Designing a small binder for a PBP family protein

The target is a phospholipid-binding protein of the PBP family from Bacteroidota, possibly one domain of a larger chain. Its site is mostly loops, with aromatic, proline and charged residues around a tryptophan on a strand.

Target sequence: MPFFIFESMKNFKVTSTSLESQMSNRQVFNDFGLSGDNLSPELSLTGVPEGTGSFVIICHDADAPTPSGWWHWCAFNIPATCLEIEEGGTNLPNTVVETKNDFGSYGYGGACPPPGHGDHAYTFTVYAIKEAHLDLDKDTTPAMVMFMIKDSVLAKASLVSYFGR

Starting binder, 76 residues: QALRRRYPANLSSEEFRAEVERLIAILERHRRLKSARKLIEYLRNVLANEADLETPPERVEFLEYIEWMVEAILAK

A model of the two together, with the target as the first chain:
């Protein structure tokens, strides 16, 4: 393999001390009959591509029986120097924009599958994008954020956690 | 008016829209609840873009999901 090909195969990775295959109560929603802690997971990033200007974080439930699944979290303008995001997002700088989730609140809304529906897969994806700043506001929808960055993504990494009741 | 309903297997787009409006009307009577106002906003956006629910089973599953959310809101 040419040396350039090995560098392009270098993996952007996300890990979490919060997320296991079975979601803990810490990431579960705190309404609709659920008493979870409603905390975004800790996320740690390695292998960040050269030229990364910022990160975008999405949490999405594609198993929800809705037109677009259920958008649980969308945060953007996360500085490229921010390689560790604490549980609950407590270390996110003020430049970070968190949009409305599908519960109608800004930031993270925890897992909330309907009773008897079985486990839903909650996918946490971090996108490394070229732009250091997106000129979008907190009322931009997660779907529109994803549309606006589709040609800017240098790499992405995901973790999946399951919860059902 | 009863919250939970049994939907026909061949729920049409017109019937789907009417059922979403019924759920909105229930939530409108409870607007003092923040979660009710937020779900109304969500449902109005769905009605504006309902093209993504193409089949009767998808429409029924959606309505049952929303009925559960409405029930949970009203239990508060």
């Amino acid at each position: 393999m040419p040396f350039f090909i090995f560098e392009s195969m270098k993996n952007f990775k996300v890990t979490s001390t919060s997320l296991e295959s079975q979601m803990s109560n810490r990431q579960v929603f705190n309404d609709f009959g659920l008493s979870g802690d409603n905390l975004s997971p800790e996320l740690s990033l390695t292998g960040v591509p050269e030229g990364t200007g910022s990160f975008v974080i999405i949490c999405h439930d594609a198993d929800a029986p809705t037109p677009s699944g259920w958008w649980h979290w969308c945060a953007f303008n996360i500085p490229a120097t921010c390689l560790e995001i604490e549980e609950g997002g407590t270390n996110l700088p003020n430049t970070v924009v968190e949009t409305k989730n599908d519960f109608g609140s800004y930031g993270y809304g925890g897992a909330c599958p309907p009773p008897g529906h079985g486990d839903h897969a909650y996918t946490f994806t971090v996108y490394a994008i070229k732009e250091a700043h997106l000129d979008l506001d907190k009322d931009t929808t997660p779907a529109m954020v994803m549309f606006m960055i589709k040609d800017s993504v240098l790499a992405k990494a995901s973790l999946v956690s399951y919860f059902g009741r | 008016q009863a919250l939970r309903r049994r939907y026909p297997a061949n729920l049409s787009s017109e019937e789907f829209r009417a059922e979403v409006e019924r759920l909105i009307a229930i939530l409108e009577r409870h607007r003092r609840l923040k979660s009710a106002r937020k779900l109304i906003e969500y449902l109005r956006n769905v009605l504006a873009n309902e093209a993504d629910l193409e089949t009767p089973p998808e429409r029924v599953e959606f309505l049952e999901y929303i009925e559960w959310m409405v029930e949970a809101i009203l239990a508060k």

All structures and binding outcomes here are predictions from modelled complexes, not measurements.

The binder meets the site mainly through its second and third helices. Each candidate makes one or more swaps in the reference, the best design so far, and is compared with it.

Does L to F at position 53, with E to I at 61, make predicted binding less or more avid? Much less avid. In the reference, binder L53 rests on target P67 and binder E61 on target P65. The candidate has no reliable pose, so neither swap can be singled out.

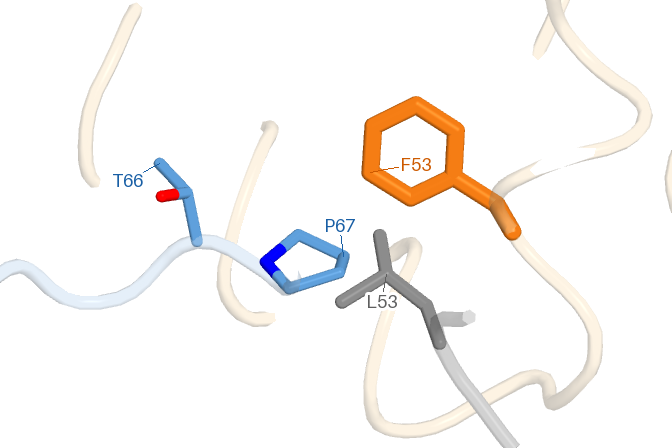
L to F at binder position 53 near target T66 and P67, with the old side chain gray, the new one orange and target residues blue. Throughout, dashed lines are the polar contacts of just the one model drawn; some don't hold up in repeat predictions, and the text doesn't count them.

Is Y to F at position 65 worse for predicted binding? Yes, it is worse. Either ring, on the third helix, lies against target P65, T66, W70 and P114. Only a hydroxyl is removed, and the contacts do not explain the decline.

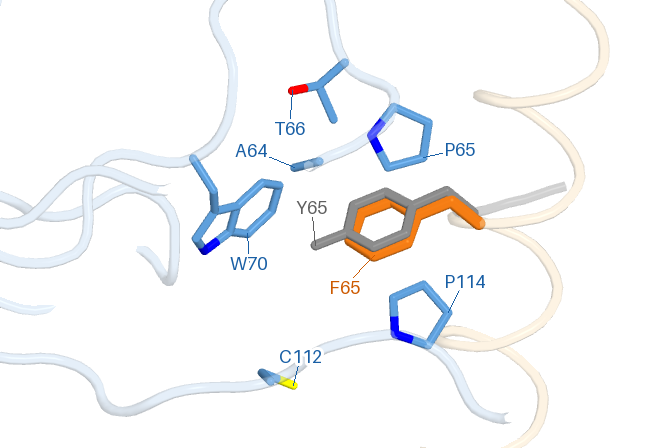
Y to F at position 65 among target P65, T66, W70 and P114.

What is the effect of K to E at position 38, E to Q at 61, Y to F at 65 and K to R at 76? Predicted binding suffers badly, and no dependable pose emerges. The reference's K38 lies against target F103 and G104 and hydrogen-bonds to S105, while its K76 pairs with target D31. Which swap matters most is unclear.

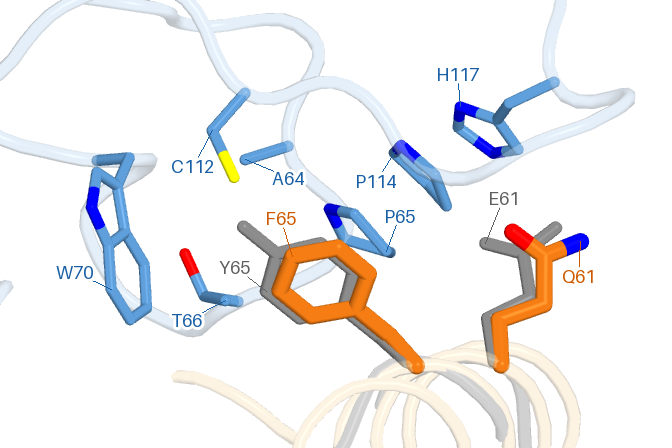
Y to F at 65 and E to Q at 61, laid onto the earlier design's pose near target P65, W70 and P114.

Does I to M at position 66 give less or more avid binding? About equally avid, in the prediction. The flexible methionine reaches target W70, where isoleucine has no steady contact, and binder Y65 gains a hydrogen bond to the backbone of target C112. The extra contacts bring no clear gain, so the starting design remains the reference.

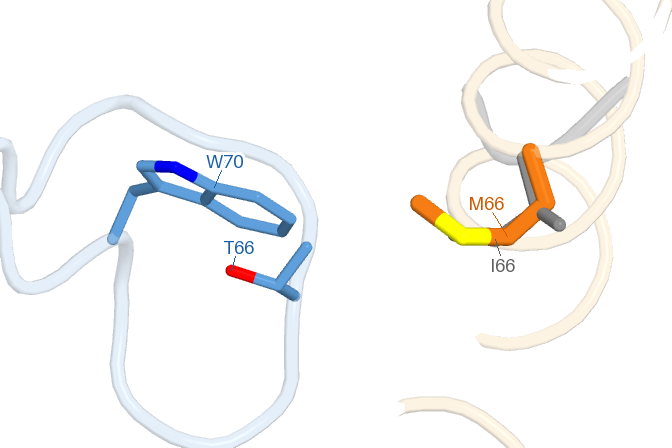
I to M at position 66 beside target T66 and W70.

Is a candidate with K to G at position 38 and A to E at 72 predicted to bind worse? No, far better, and both swaps carry forward. Glycine loses the hydrogen bond to target S105 and only grazes F103 and G104, while binder E72 meets target F32 as alanine does. Binder S35 now hydrogen-bonds to target D31 and leans on F32, and binder E41 packs against its salt-bridge partner, target K100. Removing the long lysine may let the second helix settle closer, though neither swap is tested alone.

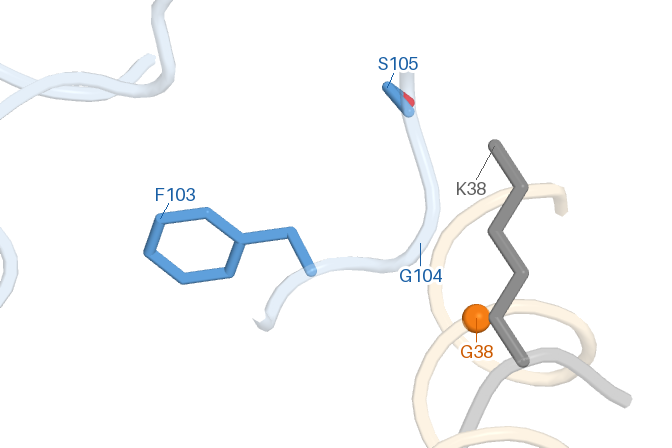
K to G at position 38 facing target F103, G104 and S105.

How does E to R at position 61 affect predicted binding? Unfavourably. Both side chains merely brush target P65 from the third helix. The charge reverses, but no contact accounts for the loss.

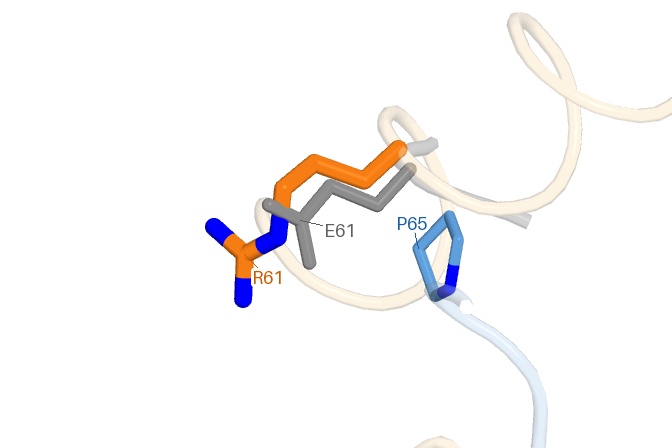
E to R at position 61 near target P65.

Is binding less or more avid with L to V at position 3? The prediction is about equal. Neither residue in this binder loop holds a contact with the target. Binder E72 picks up a hydrogen bond to the backbone of target G33, to no evident benefit, and the reference stays.

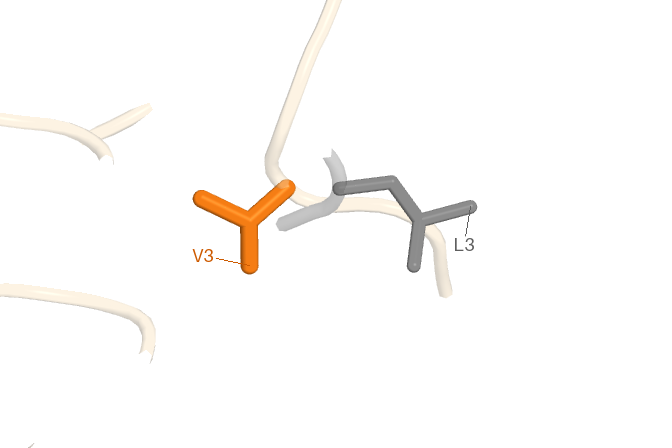
L to V at position 3, with no target residue close enough to draw.

Do E to A at position 41 and E to L at 61 worsen predicted binding? Yes, greatly. Alanine has neither the reach nor the charge to keep the packing and salt bridge with target K100, while binder L61 still only skims target P65. The lost charge pair is the likelier cause, although the swaps come together.

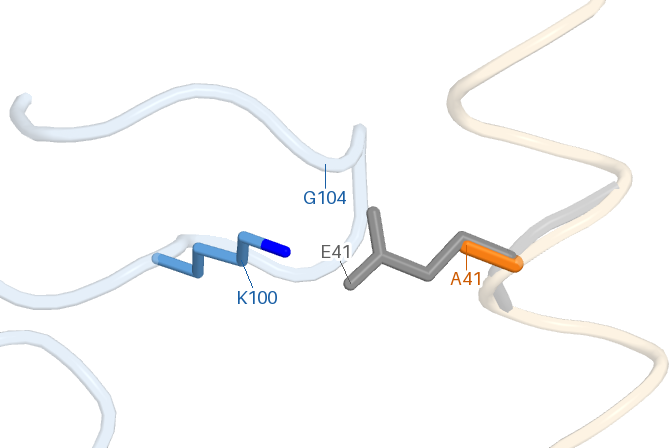
E to A at position 41 opposite target K100 and G104.

What does L to V at position 53 do to predicted binding? It weakens it sharply. Valine still sits on target P67, and binder E72 again bonds to the backbone of target G33. The shorter, branched side chain may fit this end of the second helix less well, but the contacts leave the large drop unexplained.

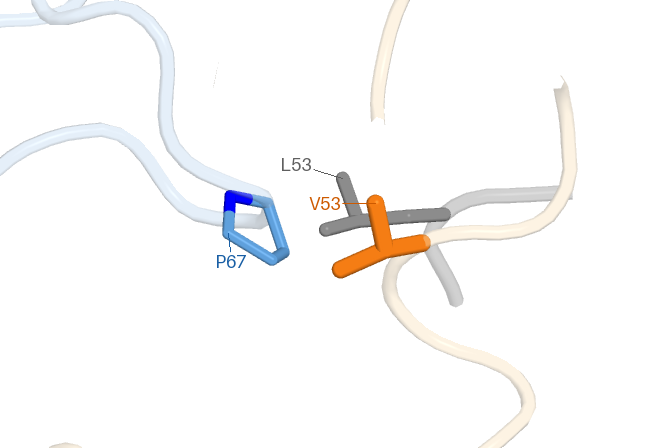
L to V at position 53 against target P67.

Do E to L at position 54 and I to M at 66 make binding less or more avid? About equally avid, as modelled, so neither is kept. Both create contacts: binder L54 with target P67, and binder M66 with target W70. Binder E50 also reaches target P67 and hydrogen-bonds to S68, but binder S35 lets go of target D31 and F32. Gains and losses may cancel.

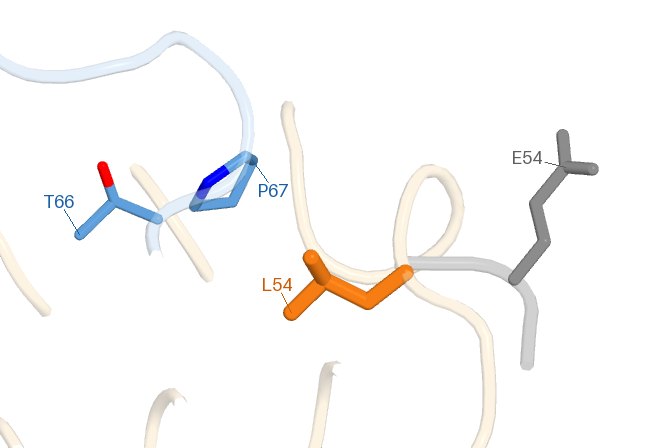
E to L at position 54 near target T66 and P67.

Is predicted binding worse with K to A at position 34 and F to L at 62? Yes, far worse. Binder K34 gives up only a faint touch on target S105. The binder's F62 ring covers target T66 and P67, whereas leucine just grazes P65 and P67. Losing that broad surface probably matters more, and a new contact between binder L39 and target F32 does not compensate.

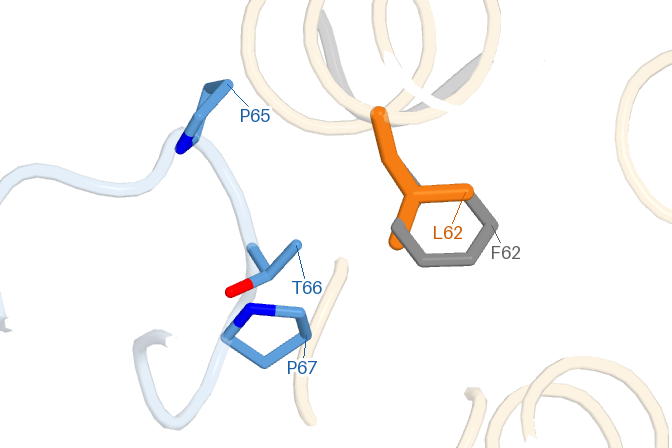
F to L at position 62 beside target P65, T66 and P67.

What follows from L to T at position 53, E to L at 54, E to A at 61 and Y to F at 65? Predicted binding improves, and all four enter the reference. Binder T53 draws back from target P67 as binder L54 moves onto it, and binder E50 again engages target P67 and S68, this time without costing binder S35 its contacts. Binder A61 remains marginal at target P65, and binder F65 keeps the tyrosine's packing.

Leucine at 54 may take over from leucine at 53, which could explain why a small residue at 53 is tolerated here. No swap earns the credit alone, and Y to F by itself scores as a predicted loss in the starting design.

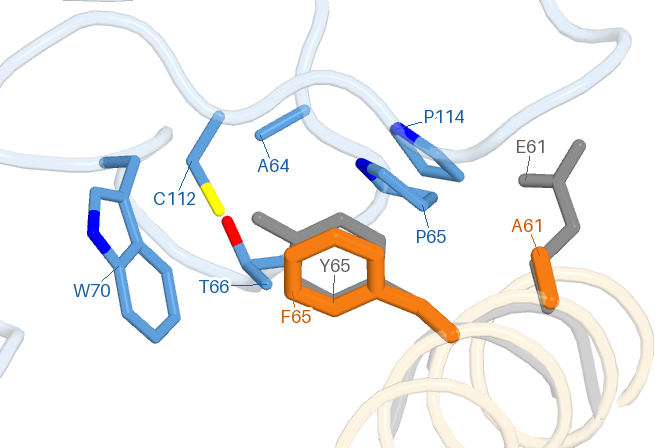
Y to F at 65 and E to A at 61 near target P65, T66, W70 and P114.

With E to D at position 50 and L to A at 54, is predicted binding less or more avid? Less avid. The shorter aspartate stays on target P67 but loses the hydrogen bond to S68, and alanine no longer reaches P67. Binder S35 also slips off target F32. Length seems useful here, though the two effects cannot be separated.

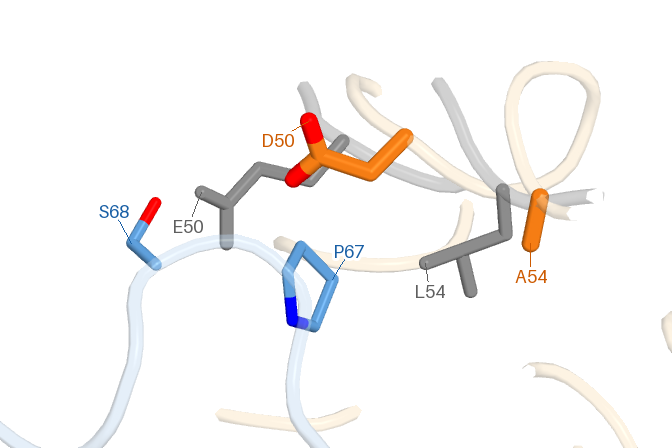
E to D at 50 and L to A at 54 near target P67 and S68.

Is L to D at position 33 worse for predicted binding? No, it is better, and it joins the reference. Leucine in this binder loop has no steady target contact, and aspartate puts a negative charge near target D31, which would ordinarily repel. The contacts do not explain the gain. One possibility is that aspartate stabilises the start of the second helix.

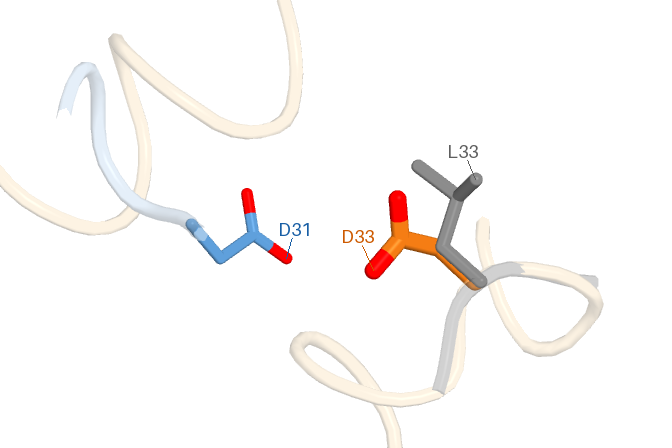
L to D at position 33 near target D31.

What is the effect of W to F at position 68, M to Q at 69, E to S at 72 and K to R at 76? Strongly unfavourable, by prediction. Binder F68 keeps target F32 and P115 and reaches R165, but loses C112 and P114. Binder Q69 keeps target F32 but loses W70 and F103. Binder S72 and R76 retain their contacts with target F32 and D31 respectively, while binder D33 no longer sits close to target D31. Thinner nonpolar coverage from 68 and 69 is the likely cost.

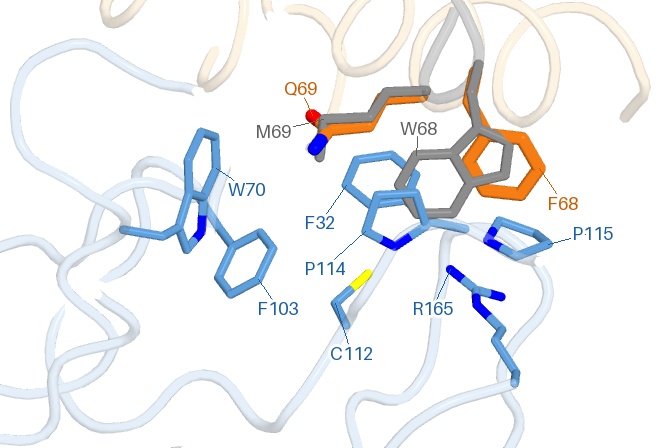
W to F at 68 and M to Q at 69 among target F32, W70, F103, P114 and P115.

Do P to A at position 8, D to N at 33, G to N at 38 and K to R at 76 give less or more avid binding? Less avid, the model predicts. Binder position 8 stays out of contact, N33 removes the like charge near target D31, and binder R76 adds packing to the D31 salt bridge. Binder N38 packs against target F103 and G104 and bonds to the F103 backbone. Yet binder S35 loses target F32 and binder E41 loses its packing on target K100, suggesting that a side chain at 38 props the helix away.

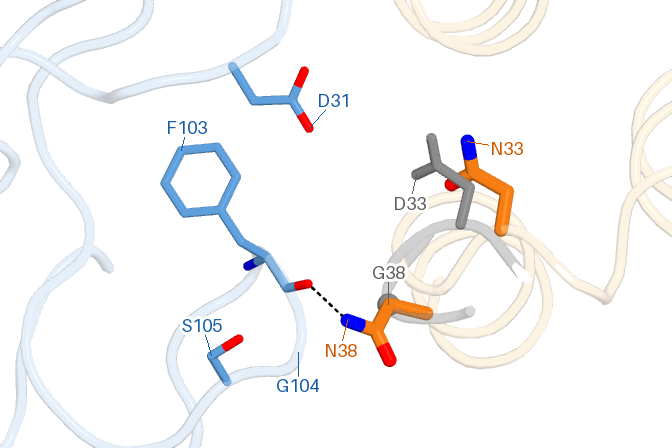
G to N at 38 and D to N at 33 near target D31, F103, G104 and S105.

Is a candidate with L to I at position 3, E to W at 41, E to I at 72 and K to D at 76 expected to bind worse? Yes, it is. Binder W41 lies against target K100 and G104 without a salt bridge, and binder D76 faces target D31 with a like charge. Binder I3 makes no steady contact, I72 stays on target F32, and binder W68 trades target C112 for R165. The two broken charge pairs plausibly account for the decline.

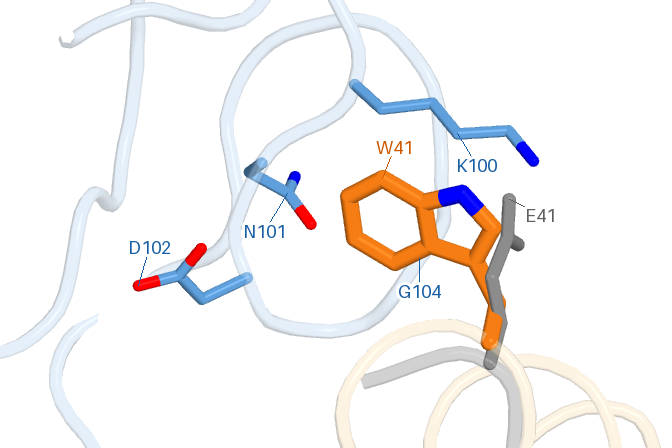
E to W at position 41 beside target K100 and G104.

How do L to E at position 39, E to K at 50, W to F at 68 and E to K at 72 affect predicted binding? It suffers heavily, with no trustworthy pose. In the reference, binder L39 brushes target F103, binder E50 holds target P67 and S68, and binder W68 and E72 both meet target F32. With charges altered and a ring shrunk at once, the cause stays open.

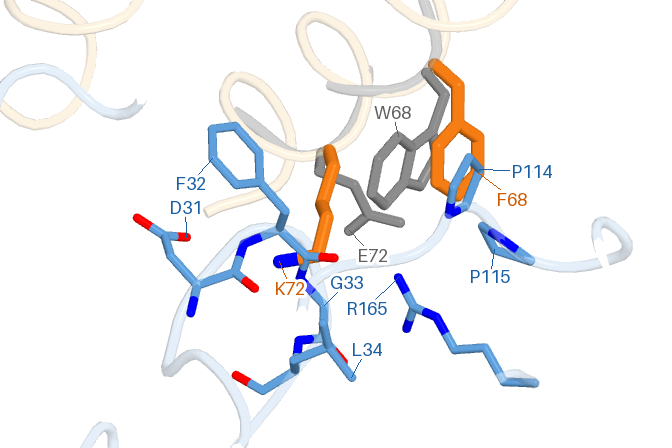
W to F at 68 and E to K at 72, laid onto the earlier design's pose near target F32, P114 and P115.

The best design overall carries D33, G38, T53, L54, A61, F65 and E72. It is predicted to bind far better than the start, with a confidently modelled interface.

Final binder: QALRRRYPANLSSEEFRAEVERLIAILERHRRDKSARGLIEYLRNVLANEADTLTPPERVAFLEFIEWMVEEILAK

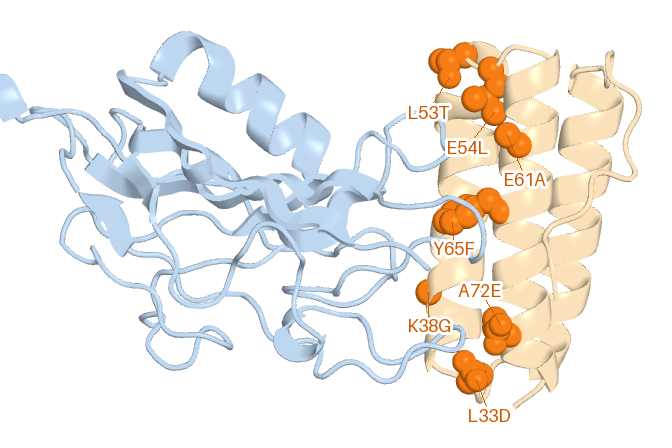
The final complex, with the target pale blue, the binder pale orange and side chains that differ from the start as orange spheres.

For this target, the predictions favor a broad nonpolar face. Binder F62 covers target T66 and P67, an aromatic ring at binder 65 spans target P65, T66, W70 and P114, and binder Y42 meets target W70 and D102. Binder W68, M69 and I73 gather around target F32. Target P67 appears to want a leucine, from binder 53 or 54.

Around that face, the predictions favor binder E41 opposite target K100, binder K76 opposite target D31, binder E50 reaching target S68 and binder S35 bonding to target D31. They also favor aspartate at binder 33, and glycine at 38 together with glutamate at 72. They argue against arginine at 61, valine at 53 in the setting tested, and combinations that break the salt bridges or shrink the rings at 62 and 68. Extra contacts alone, such as those from methionine at 66, need not improve predicted binding.